Substitutions in a minibinder against a Burkholderia cenocepacia DUF4376 domain-containing protein

Target sequence: MQNFIDAATGQVYAFEDDVAVDQVNGVYTFTTAHGVLLDAPDTLQPYTPPEQTQAELVAAAQVIQLSTLSVAYQAALAENVSYTTVAGQVASFQSDDLSVARLSRAVLAYLTTQKTPDGFYWVAADNTQVAFSYADLQGLAAALGAQSESAFTKYQELKAKINAATTVADVVAVTWGAD

Starting binder sequence: MSKSDEKKELDFYKLLVQMYDALVEAKEKGDEELIKEIFREYAPKLKAAYREMSEELREEQKDLLYKFEKIIKLLLGGEYKEVVEEFVREVLEQ

Computed backbone of the complex, before any changes:
Amino acid sequence: MQNFIDAATGQVYAFEDDVAVDQVNGVYTFTTAHGVLLDAPDTLQPYTPPEQTQAELVAAAQVIQLSTLSVAYQAALAENVSYTTVAGQVASFQSDDLSVARLSRAVLAYLTTQKTPDGFYWVAADNTQVAFSYADLQGLAAALGAQSESAFTKYQELKAKINAATTVADVVAVTWGAD
Amino acid sequence: MSKSDEKKELDFYKLLVQMYDALVEAKEKGDEELIKEIFREYAPKLKAAYREMSEELREEQKDLLYKFEKIIKLLLGGEYKEVVEEFVREVLEQ
């Protein structure tokens, strides 16, 4: 893009890079594949548009990248968790906020007795009923806690990298899937 | 185990349950200031209840409080880790 400004009016003109620019007696003329542009004012001078500061561009990129990272972090928190019961049954369990609150409430409900009722079960991600002891409630809670802590640590590390970056390229390079 | 100790044990657990239910409601609303206010409200109540216990009961309830700490860390996530840890320290403070 080749930019010119009309000093008389302040109007900015932008020409494609393939437009030929010539200067004769202080006057710029413009030639396309279709001929000379006769409608271009003879008062045009080369113009370098004010550039956004590198700091402004980095700050804008950081806002976007932090938002994208937050979405990925929330997705990681919600990933299903595999757990093997004390009895040896393997199943996958949801870790969304509601599932976490329900599990936490169950652990709390049996906290003092440390016993679940006969026939107690927990519902796996595929809706199967899995026989669960109190030890299993604690084990699943520990597995969910480990996933949550790992995701949070990664999120904090990546946020720090985004916030420390000094170029747009370095900001954009920080993604949930990288490193 | 005395009947007085049983009552204090039950009262401490009831406070934990009340606090938990309040935290769930505040989290569902996304009300971060209310979450912090709940910690500020319940820490002195639990501290007072803990101080009134015999030394033997305090050891048992300290373990219970650490288990509760894990429960609310799971509920609230890593953003509240320091708040939760400070809460536990305050409750156990002499």
């Amino acid at each position: 893009m080749q930019n010119f400004i009309d000093a008389a009016t302040g109007q900015v003109y932008a020409f494609e890079d393939d437009v030929a620019v010539d200067q004769v007696n202080g006057v710029y003329t413009f030639t396309t594949a279709h001929g000379v542009l006769l409608d271009a004012p003879d008062t045009l001078q080369p113009y370098t548009p004010p550039e956004q500061t590198q700091a402004e561009l980095v700050a804008a990129a950081q806002v976007i990248q932090l938002s994208t990272l937050s979405v990925a972090y929330q997705a990681a928190l919600a990933e299903n968790v595999s757990y093997t019961t004390v009895a040896g049954q393997v199943a996958s369990f949801q870790s969304d906020d509601l599932s976490v609150a329900r599990l936490s409430r169950a652990v709390l409900a049996y906290l003092t007795t440390q016993k679940t009722p006969d026939g107690f079960y927990w519902v796996a991600a595929d809706n199967t009923q899995v026989a669960f002891s109190y030890a299993d409630l604690q084990g699943l809670a520990a597995a969910l806690g480990a996933q949550s802590e790992s995701a949070f640590t990664k999120y904090q590390e990546l946020k720090a990298k985004i916030n420390a970056a000094t170029t747009v390229a370095d900001v954009v390079a920080v993604t949930w899937g990288a490193d | 185990m005395s009947k007085s100790d049983e009552k204090k044990e039950l009262d401490f657990y009831k406070l934990l349950v009340q606090m938990y239910d309040a935290l769930v409601e505040a989290k569902e609303k996304g009300d971060e200031e209310l979450i912090k206010e709940i910690f500020r409200e319940y820490a002195p109540k639990l501290k007072a209840a803990y101080r009134e216990m015999s030394e033997e009961l305090r050891e048992e309830q300290k373990d219970l409080l650490y288990k509760f700490e894990k429960i609310i860390k799971l509920l609230l996530g890593g953003e509240y880790k320091e708040v939760v840890e400070e809460f536990v320290r305050e409750v156990l403070e002499q």

All structures and effects on binding described here were computational predictions, not laboratory measurements.

1. Phenylalanine in place of Leu74, in binder helix 3, was predicted to impair binding. Leucine had rested against target Val100, Ala141 and Leu144, and the larger ring kept these partners while also reaching Leu103, Ser104 and Gly145. The wider contact did not explain the result, although the ring may have fitted less comfortably in this design. The starting sequence remained the current lead.

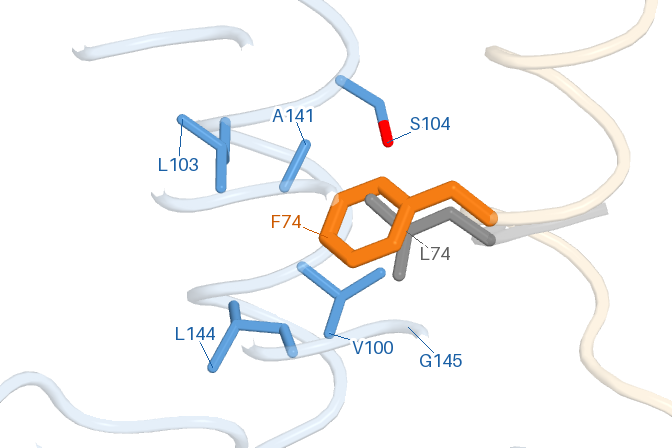
Phenylalanine (orange) in place of binder Leu74 (gray), with target Val100, Leu103, Ser104, Ala141, Leu144 and Gly145 in blue. The close-ups each come from a single predicted structure, whose polar contacts are dashed; the description keeps to bonds found in a majority of the models.

2. A mutant with leucine in place of Tyr20, tyrosine in place of Phe68 and phenylalanine in place of Leu74 was predicted to be neutral. In binder helix 1, Leu20 still lay against target Ser104, Arg105 and Leu108 but could not make tyrosine's hydrogen bonds to the backbone of Ala101 and Arg105. Binder Tyr68 stayed on target Leu108, and Phe74 added target Leu103. Elsewhere, binder Val24 gained target Ala101 and Arg105, while binder Tyr13 shifted its packing from target Thr112 to Leu108. Gains and losses may have cancelled, and the mutant was not retained.

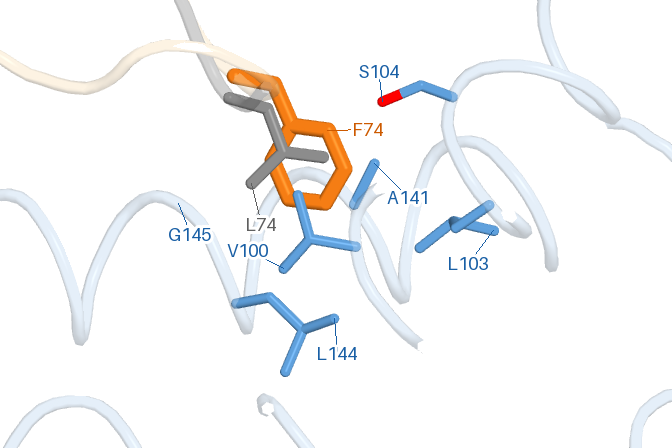
Phenylalanine in place of binder Leu74, shown near target Val100, Leu103, Ala141 and Leu144.

3. Serine in place of Lys27, in binder helix 1, came out behind in the prediction. Lysine had formed a salt bridge with target Asp97, whereas the short, uncharged serine made no consistent contact with the target. Binder Ile71 also lost touch with target Leu111. Removal of the charge pair was the likely cost, and Lys27 was kept.

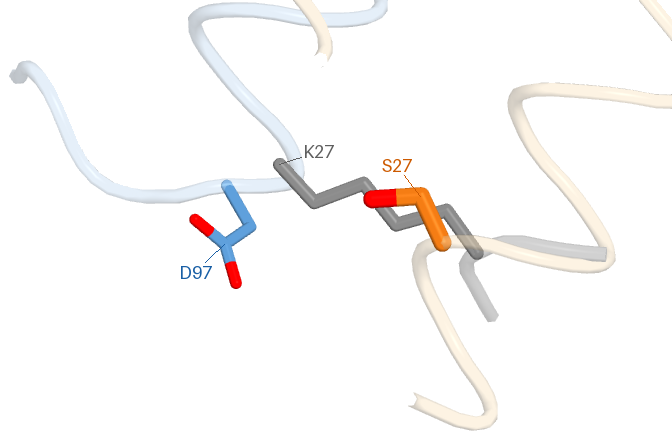
Serine in place of binder Lys27, with target Asp97.

4. Isoleucine in place of Leu64, in binder helix 3, left predicted binding essentially unchanged. Both isomers contacted target Leu111, although binder Ile71 no longer did so in the mutant. The position apparently tolerated different branching in a nonpolar side chain of the same size. The current lead kept its leucine.

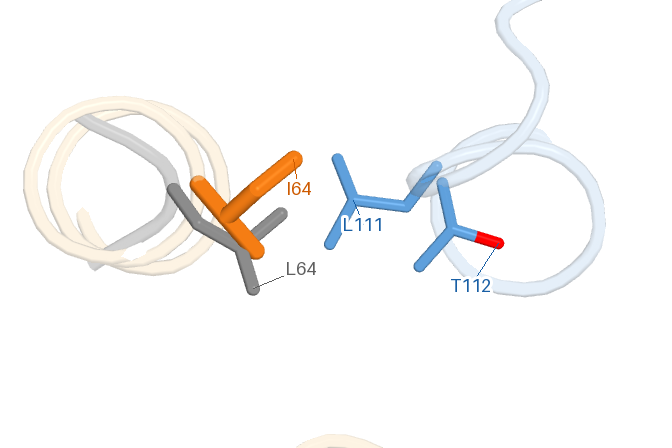
Isoleucine in place of binder Leu64, with target Leu111 and Thr112.

5. Proline in place of Val17, glutamate in place of Leu74 and glutamine in place of Glu79 were together predicted to be strongly deleterious. The original binder residues had contacted, respectively, target Leu108, the Val100/Ala141/Leu144 patch and Phe152. The mutant could not be placed reliably on the target, so its contacts were unknown. Proline may have disrupted helix 1, and glutamate would have brought a charge to a nonpolar surface, but neither effect was isolated. None of the substitutions was kept.

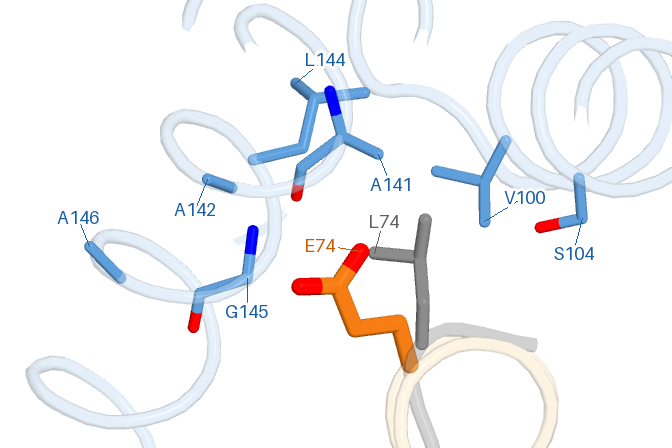
Glutamate in place of binder Leu74, overlaid on the current lead's pose near target Val100, Ala141 and Leu144.

6. Glutamate in place of Asp21, in binder helix 1, was predicted to destabilize the complex. Both acids formed a salt bridge with target Arg105, so the contacts did not account for the difference. The longer, more flexible glutamate may have been harder to hold in a favorable geometry. Asp21 was retained.

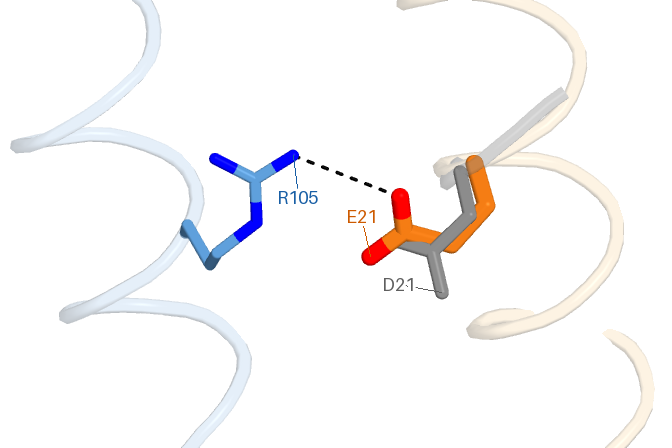
Glutamate in place of binder Asp21, with target Arg105.

7. With alanine in place of Val17, isoleucine in place of Leu64 and leucine in place of Lys67, the binder came out far behind in the prediction. Valine had packed against target Leu108, whereas alanine only grazed that residue and Arg105. Binder Ile64 and Leu67 maintained contact with target Leu111, and Leu67 also reached target Val107. Binder Tyr13 gained packing against target Leu108 as binder Phe68 lost it, and binder Ile71 left target Leu111. Because Ile64 alone had been neutral, suspicion fell on positions 17 and 67, or on the combination. The current lead was unchanged.

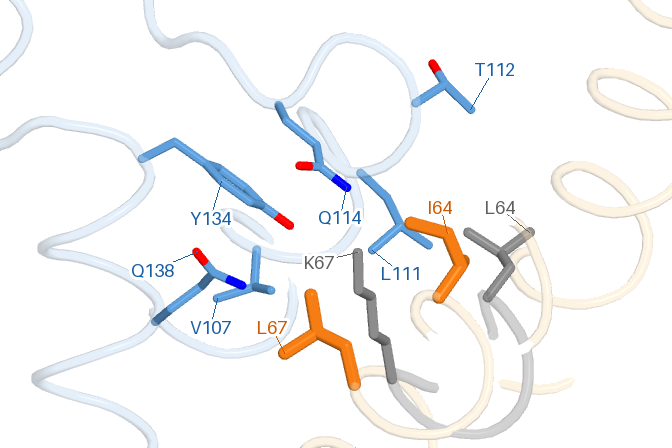
Leucine in place of Lys67 and isoleucine in place of Leu64 in the binder, near target Val107, Leu111, Thr112 and Gln114.

8. Threonine in place of Tyr13, valine in place of Ile71 and phenylalanine in place of Glu79 were jointly predicted to impair binding severely. Binder Tyr13 had hydrogen-bonded to the backbone of target Leu108 and leaned on Thr112. Binder Ile71 had sat among target Ser104, Val107, Leu108 and Leu111, and binder Glu79 against target Phe152. No trustworthy bound arrangement emerged for the mutant, which was set aside. Shortening side chains on both helices 1 and 3 plausibly removed needed packing, although the individual effects could not be separated.

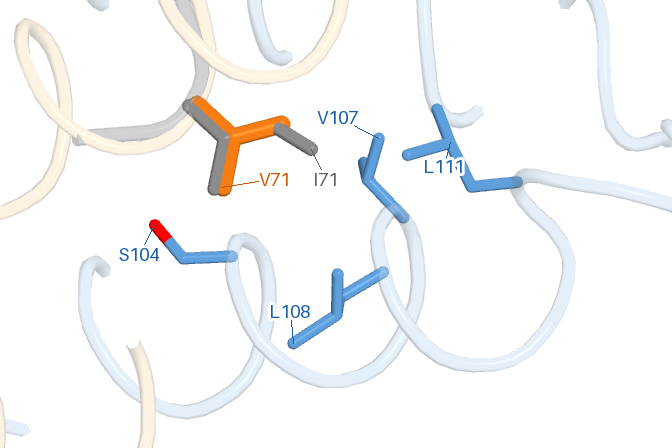
Valine in place of binder Ile71, with target Ser104, Val107, Leu108 and Leu111.

9. The combination of glycine in place of Tyr20, tyrosine in place of Phe68 and isoleucine in place of Lys81 was predicted to destabilize the complex greatly. Binder Gly20 lost the tyrosine's hydrogen bonds and scarcely reached target Leu108, which binder Tyr68 still contacted. Along helix 1, Tyr13 lost its hydrogen bond to target Leu108, Val17 its packing on that residue, and Asp21 its salt bridge to target Arg105. New contacts did not compensate: binder Ile81 packed against target Glu149, binder Val24 and Glu28 engaged target Arg105, and binder Lys67 hydrogen-bonded to target Gln114. Glycine may have left a gap and loosened the helix, but it was not examined alone. The mutant was discarded.

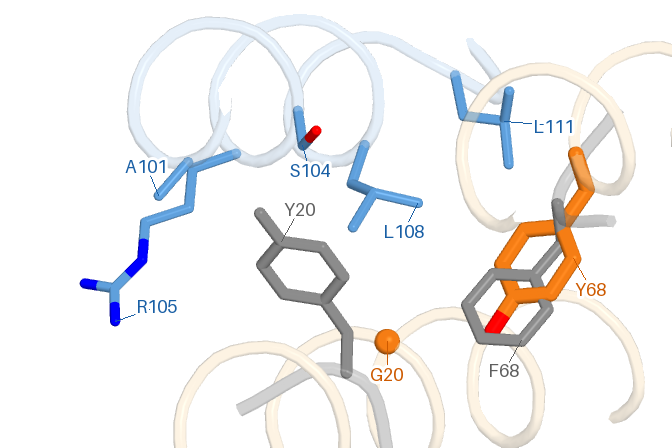
Glycine in place of Tyr20 and tyrosine in place of Phe68 in the binder, with target Ala101, Ser104, Arg105, Leu108 and Leu111.

10. A mutant carrying histidine in place of Tyr20, valine in place of Leu64 and lysine in place of Leu75 fell far behind the current lead in the prediction. Binder His20 preserved the tyrosine's packing but hydrogen-bonded to target Ser104 instead of the backbone. Binder Val64 still touched target Leu111, although binder Ile71 did not. At binder position 75, packing against target Ala101 gave way to a hydrogen bond with the backbone of target Asp97, which lost its salt bridge to binder Lys27. The new lysine may have disturbed that charge pair. The combination was not carried forward.

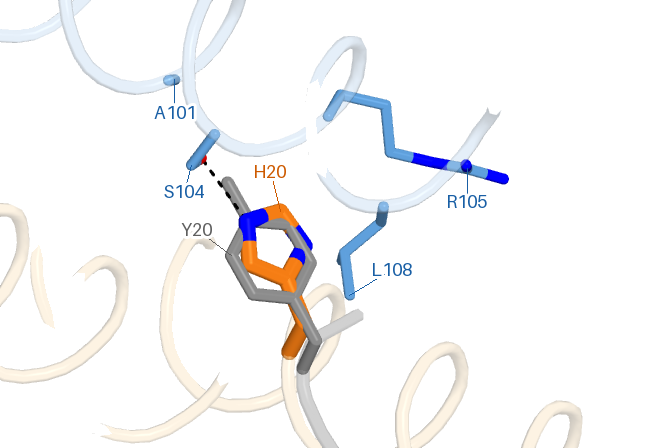
Histidine in place of binder Tyr20, with target Ala101, Ser104, Arg105 and Leu108.

11. Phenylalanine in place of Lys27, glutamate in place of Leu64 and valine in place of Leu75 were predicted to be highly deleterious as a set. Binder Phe27 gave up the salt bridge to target Asp97 and found no stable partner, while binder Glu64 placed a charge against the nonpolar target Leu111. Binder Val75 lost target Ala101 and only brushed Val100 and Ser104. Packing also lapsed between binder Tyr13 and target Thr112, and between binder Ile71 and target Leu111. Any of these changes could have contributed, and the current lead stood.

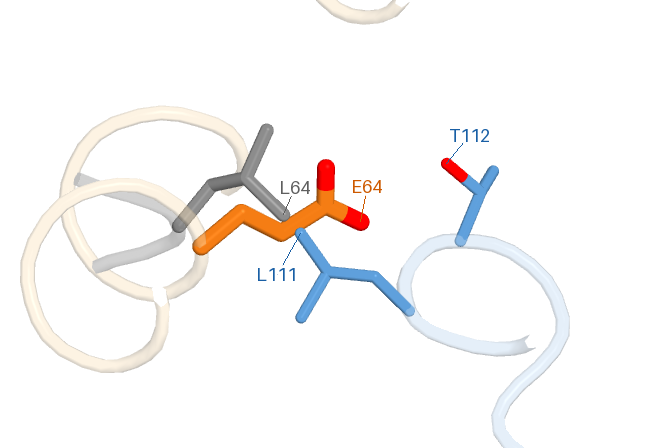
Glutamate in place of binder Leu64, with target Leu111 and Thr112.

12. Histidine in place of Tyr20, on its own, was predicted to improve binding. The smaller ring still lay against target Ser104, Arg105 and Leu108, and it exchanged the hydrogen bonds to the backbone of Ala101 and Arg105 for a bond to Ser104. Binder Val24 also came into contact with target Ala101, suggesting a closer local fit of helix 1. By implication, mutant 10 had suffered from its other substitutions or their interplay with histidine. The His20 mutant became the current lead.

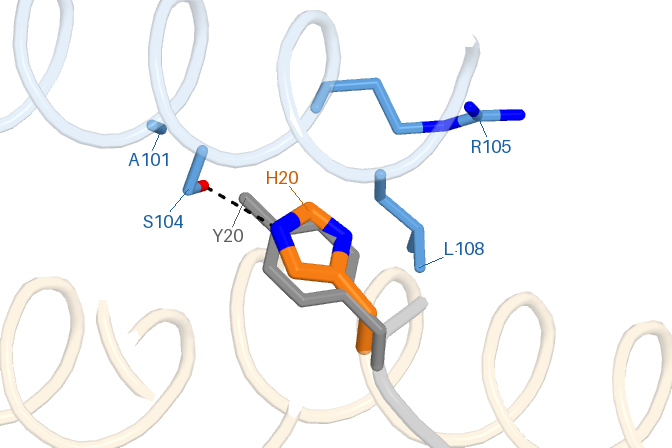
Histidine in place of binder Tyr20, shown among target Ala101, Ser104, Arg105 and Leu108.

13. Tyrosine in place of Leu74 was predicted to impair binding sharply. The ring kept target Val100 and Ala141 and gained Ser104 but lost Leu144. Binder Tyr13 also lost a hydrogen bond that it made to the backbone of target Ala109 in the current lead. The hydroxyl was probably ill suited to the largely nonpolar patch around position 74, where shedding its water would be costly. The substitution was not adopted.

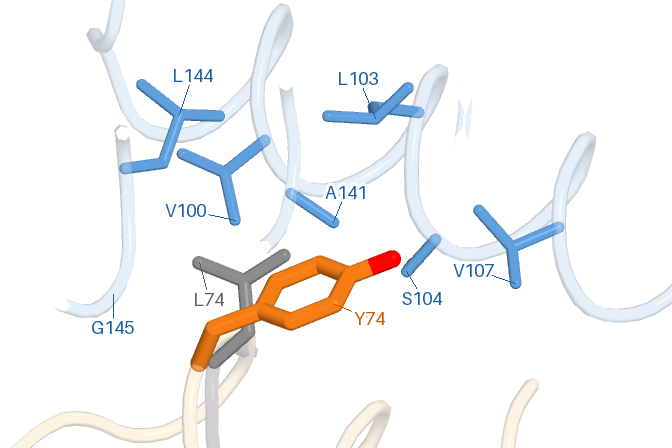
Tyrosine in place of binder Leu74, near target Val100, Ser104, Ala141 and Leu144.

14. Phenylalanine in place of Tyr13, phenylalanine in place of Leu75 and proline in place of Gly77 together came out behind in the prediction. Binder Phe13 packed against target Leu108 and Thr112 but, lacking a hydroxyl, lost the hydrogen bonds to the backbone of Leu108 and Ala109. Binder Phe75 traded target Ala101 for Ser104, which binder Leu74 now touched as well. In the binder loop, position 77 exchanged a glancing contact with target Ser148 for one with target Tyr73. The missing hydrogen bonds were a plausible but unproven cause, and the current lead was retained.

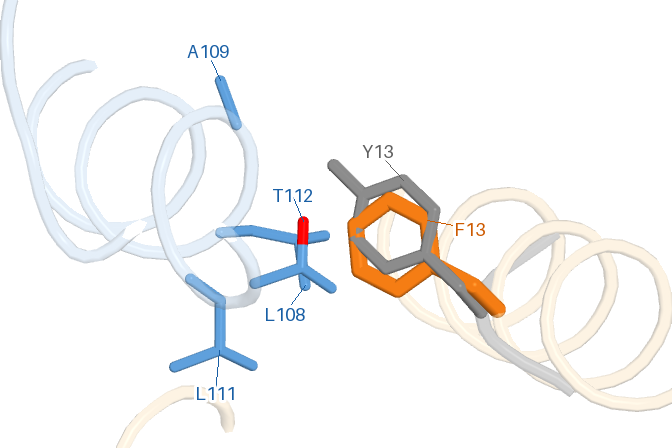
Phenylalanine in place of binder Tyr13, with target Leu108, Ala109, Leu111 and Thr112.

15. Phenylalanine in place of Leu74, proline in place of Gly78 and proline in place of Glu79 were together predicted to stabilize the complex. Binder Phe74 kept the leucine's partners and added target Leu103 and Ser104. At the start of helix 4, Gly78 had hardly reached target Phe152, whereas Pro78 rested against target Ser148, Glu149 and Phe152. Binder Pro79 preserved the contact with target Phe152. Proline is often well tolerated in a helix's first turn, where it may have added both rigidity and nonpolar surface. Phe74 alone had been deleterious in the starting design, suggesting that the prolines or the His20 background mattered, but no substitution could be credited individually. This mutant became the current lead.

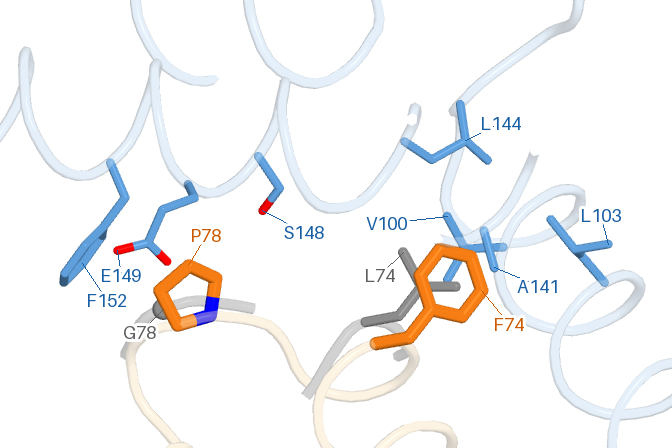
Phenylalanine in place of Leu74 and proline in place of Gly78 in the binder, with target Val100, Leu103, Ala141, Leu144, Ser148, Glu149 and Phe152.

16. Lysine in place of Ile71, in binder helix 3, was predicted to be strongly deleterious. Isoleucine had nestled among target Ser104, Val107, Leu108 and Leu111, and the lysine mutant yielded no dependable binding geometry. Burying a charge in this mostly hydrophobic site was the likely obstacle. Ile71 was kept.

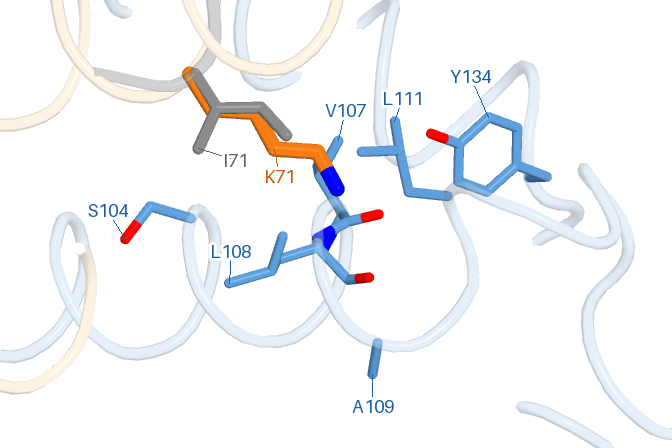
Lysine in place of binder Ile71, overlaid on the current lead's pose near target Ser104, Val107, Leu108 and Leu111.

The best design overall was mutant 15, which carried His20, Phe74, Pro78 and Pro79. It came out far ahead of the starting binder in the prediction, with a confidently modelled interface.

Final binder sequence: MSKSDEKKELDFYKLLVQMHDALVEAKEKGDEELIKEIFREYAPKLKAAYREMSEELREEQKDLLYKFEKIIKFLLGPPYKEVVEEFVREVLEQ

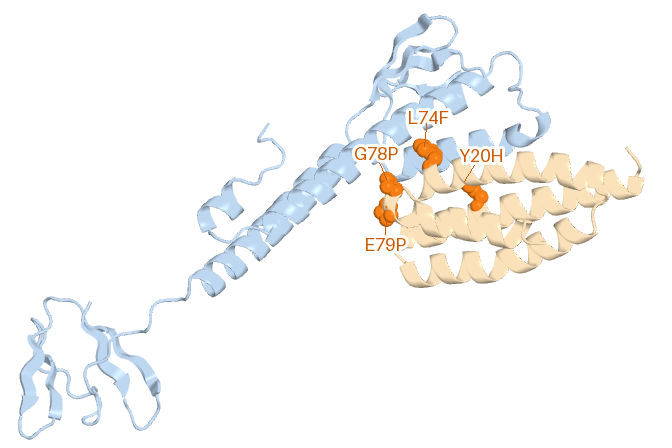
The final complex, with the target in pale blue, the binder in pale orange and side chains that differ from the start as orange spheres.

The predictions favored a binder that covered the target helix from Asp97 to Thr112 with nonpolar packing flanked by specific polar contacts. Hydrophobic side chains at binder positions 17, 64, 68, 71 and 75 met the target face bearing Ala101, Val107, Leu108 and Leu111. On binder helix 1, histidine was preferred at position 20 opposite target Ser104, aspartate at 21 opposite target Arg105, and lysine at 27 opposite target Asp97, while Tyr13 hydrogen-bonded to the target backbone. Toward the target helix from Ala141 to Phe152, the predictions favored a nonpolar residue at binder position 74, with phenylalanine coming out ahead only alongside His20, Pro78 and Pro79. They disfavored lysine at 71, tyrosine at 74, a longer acid at 21 and loss of the lysine at 27. On the weaker evidence of combined substitutions, they also argued against proline or very small residues on the binding face of helix 1, removal of the Tyr13 hydroxyl, and charges at positions 64, 74 and 75.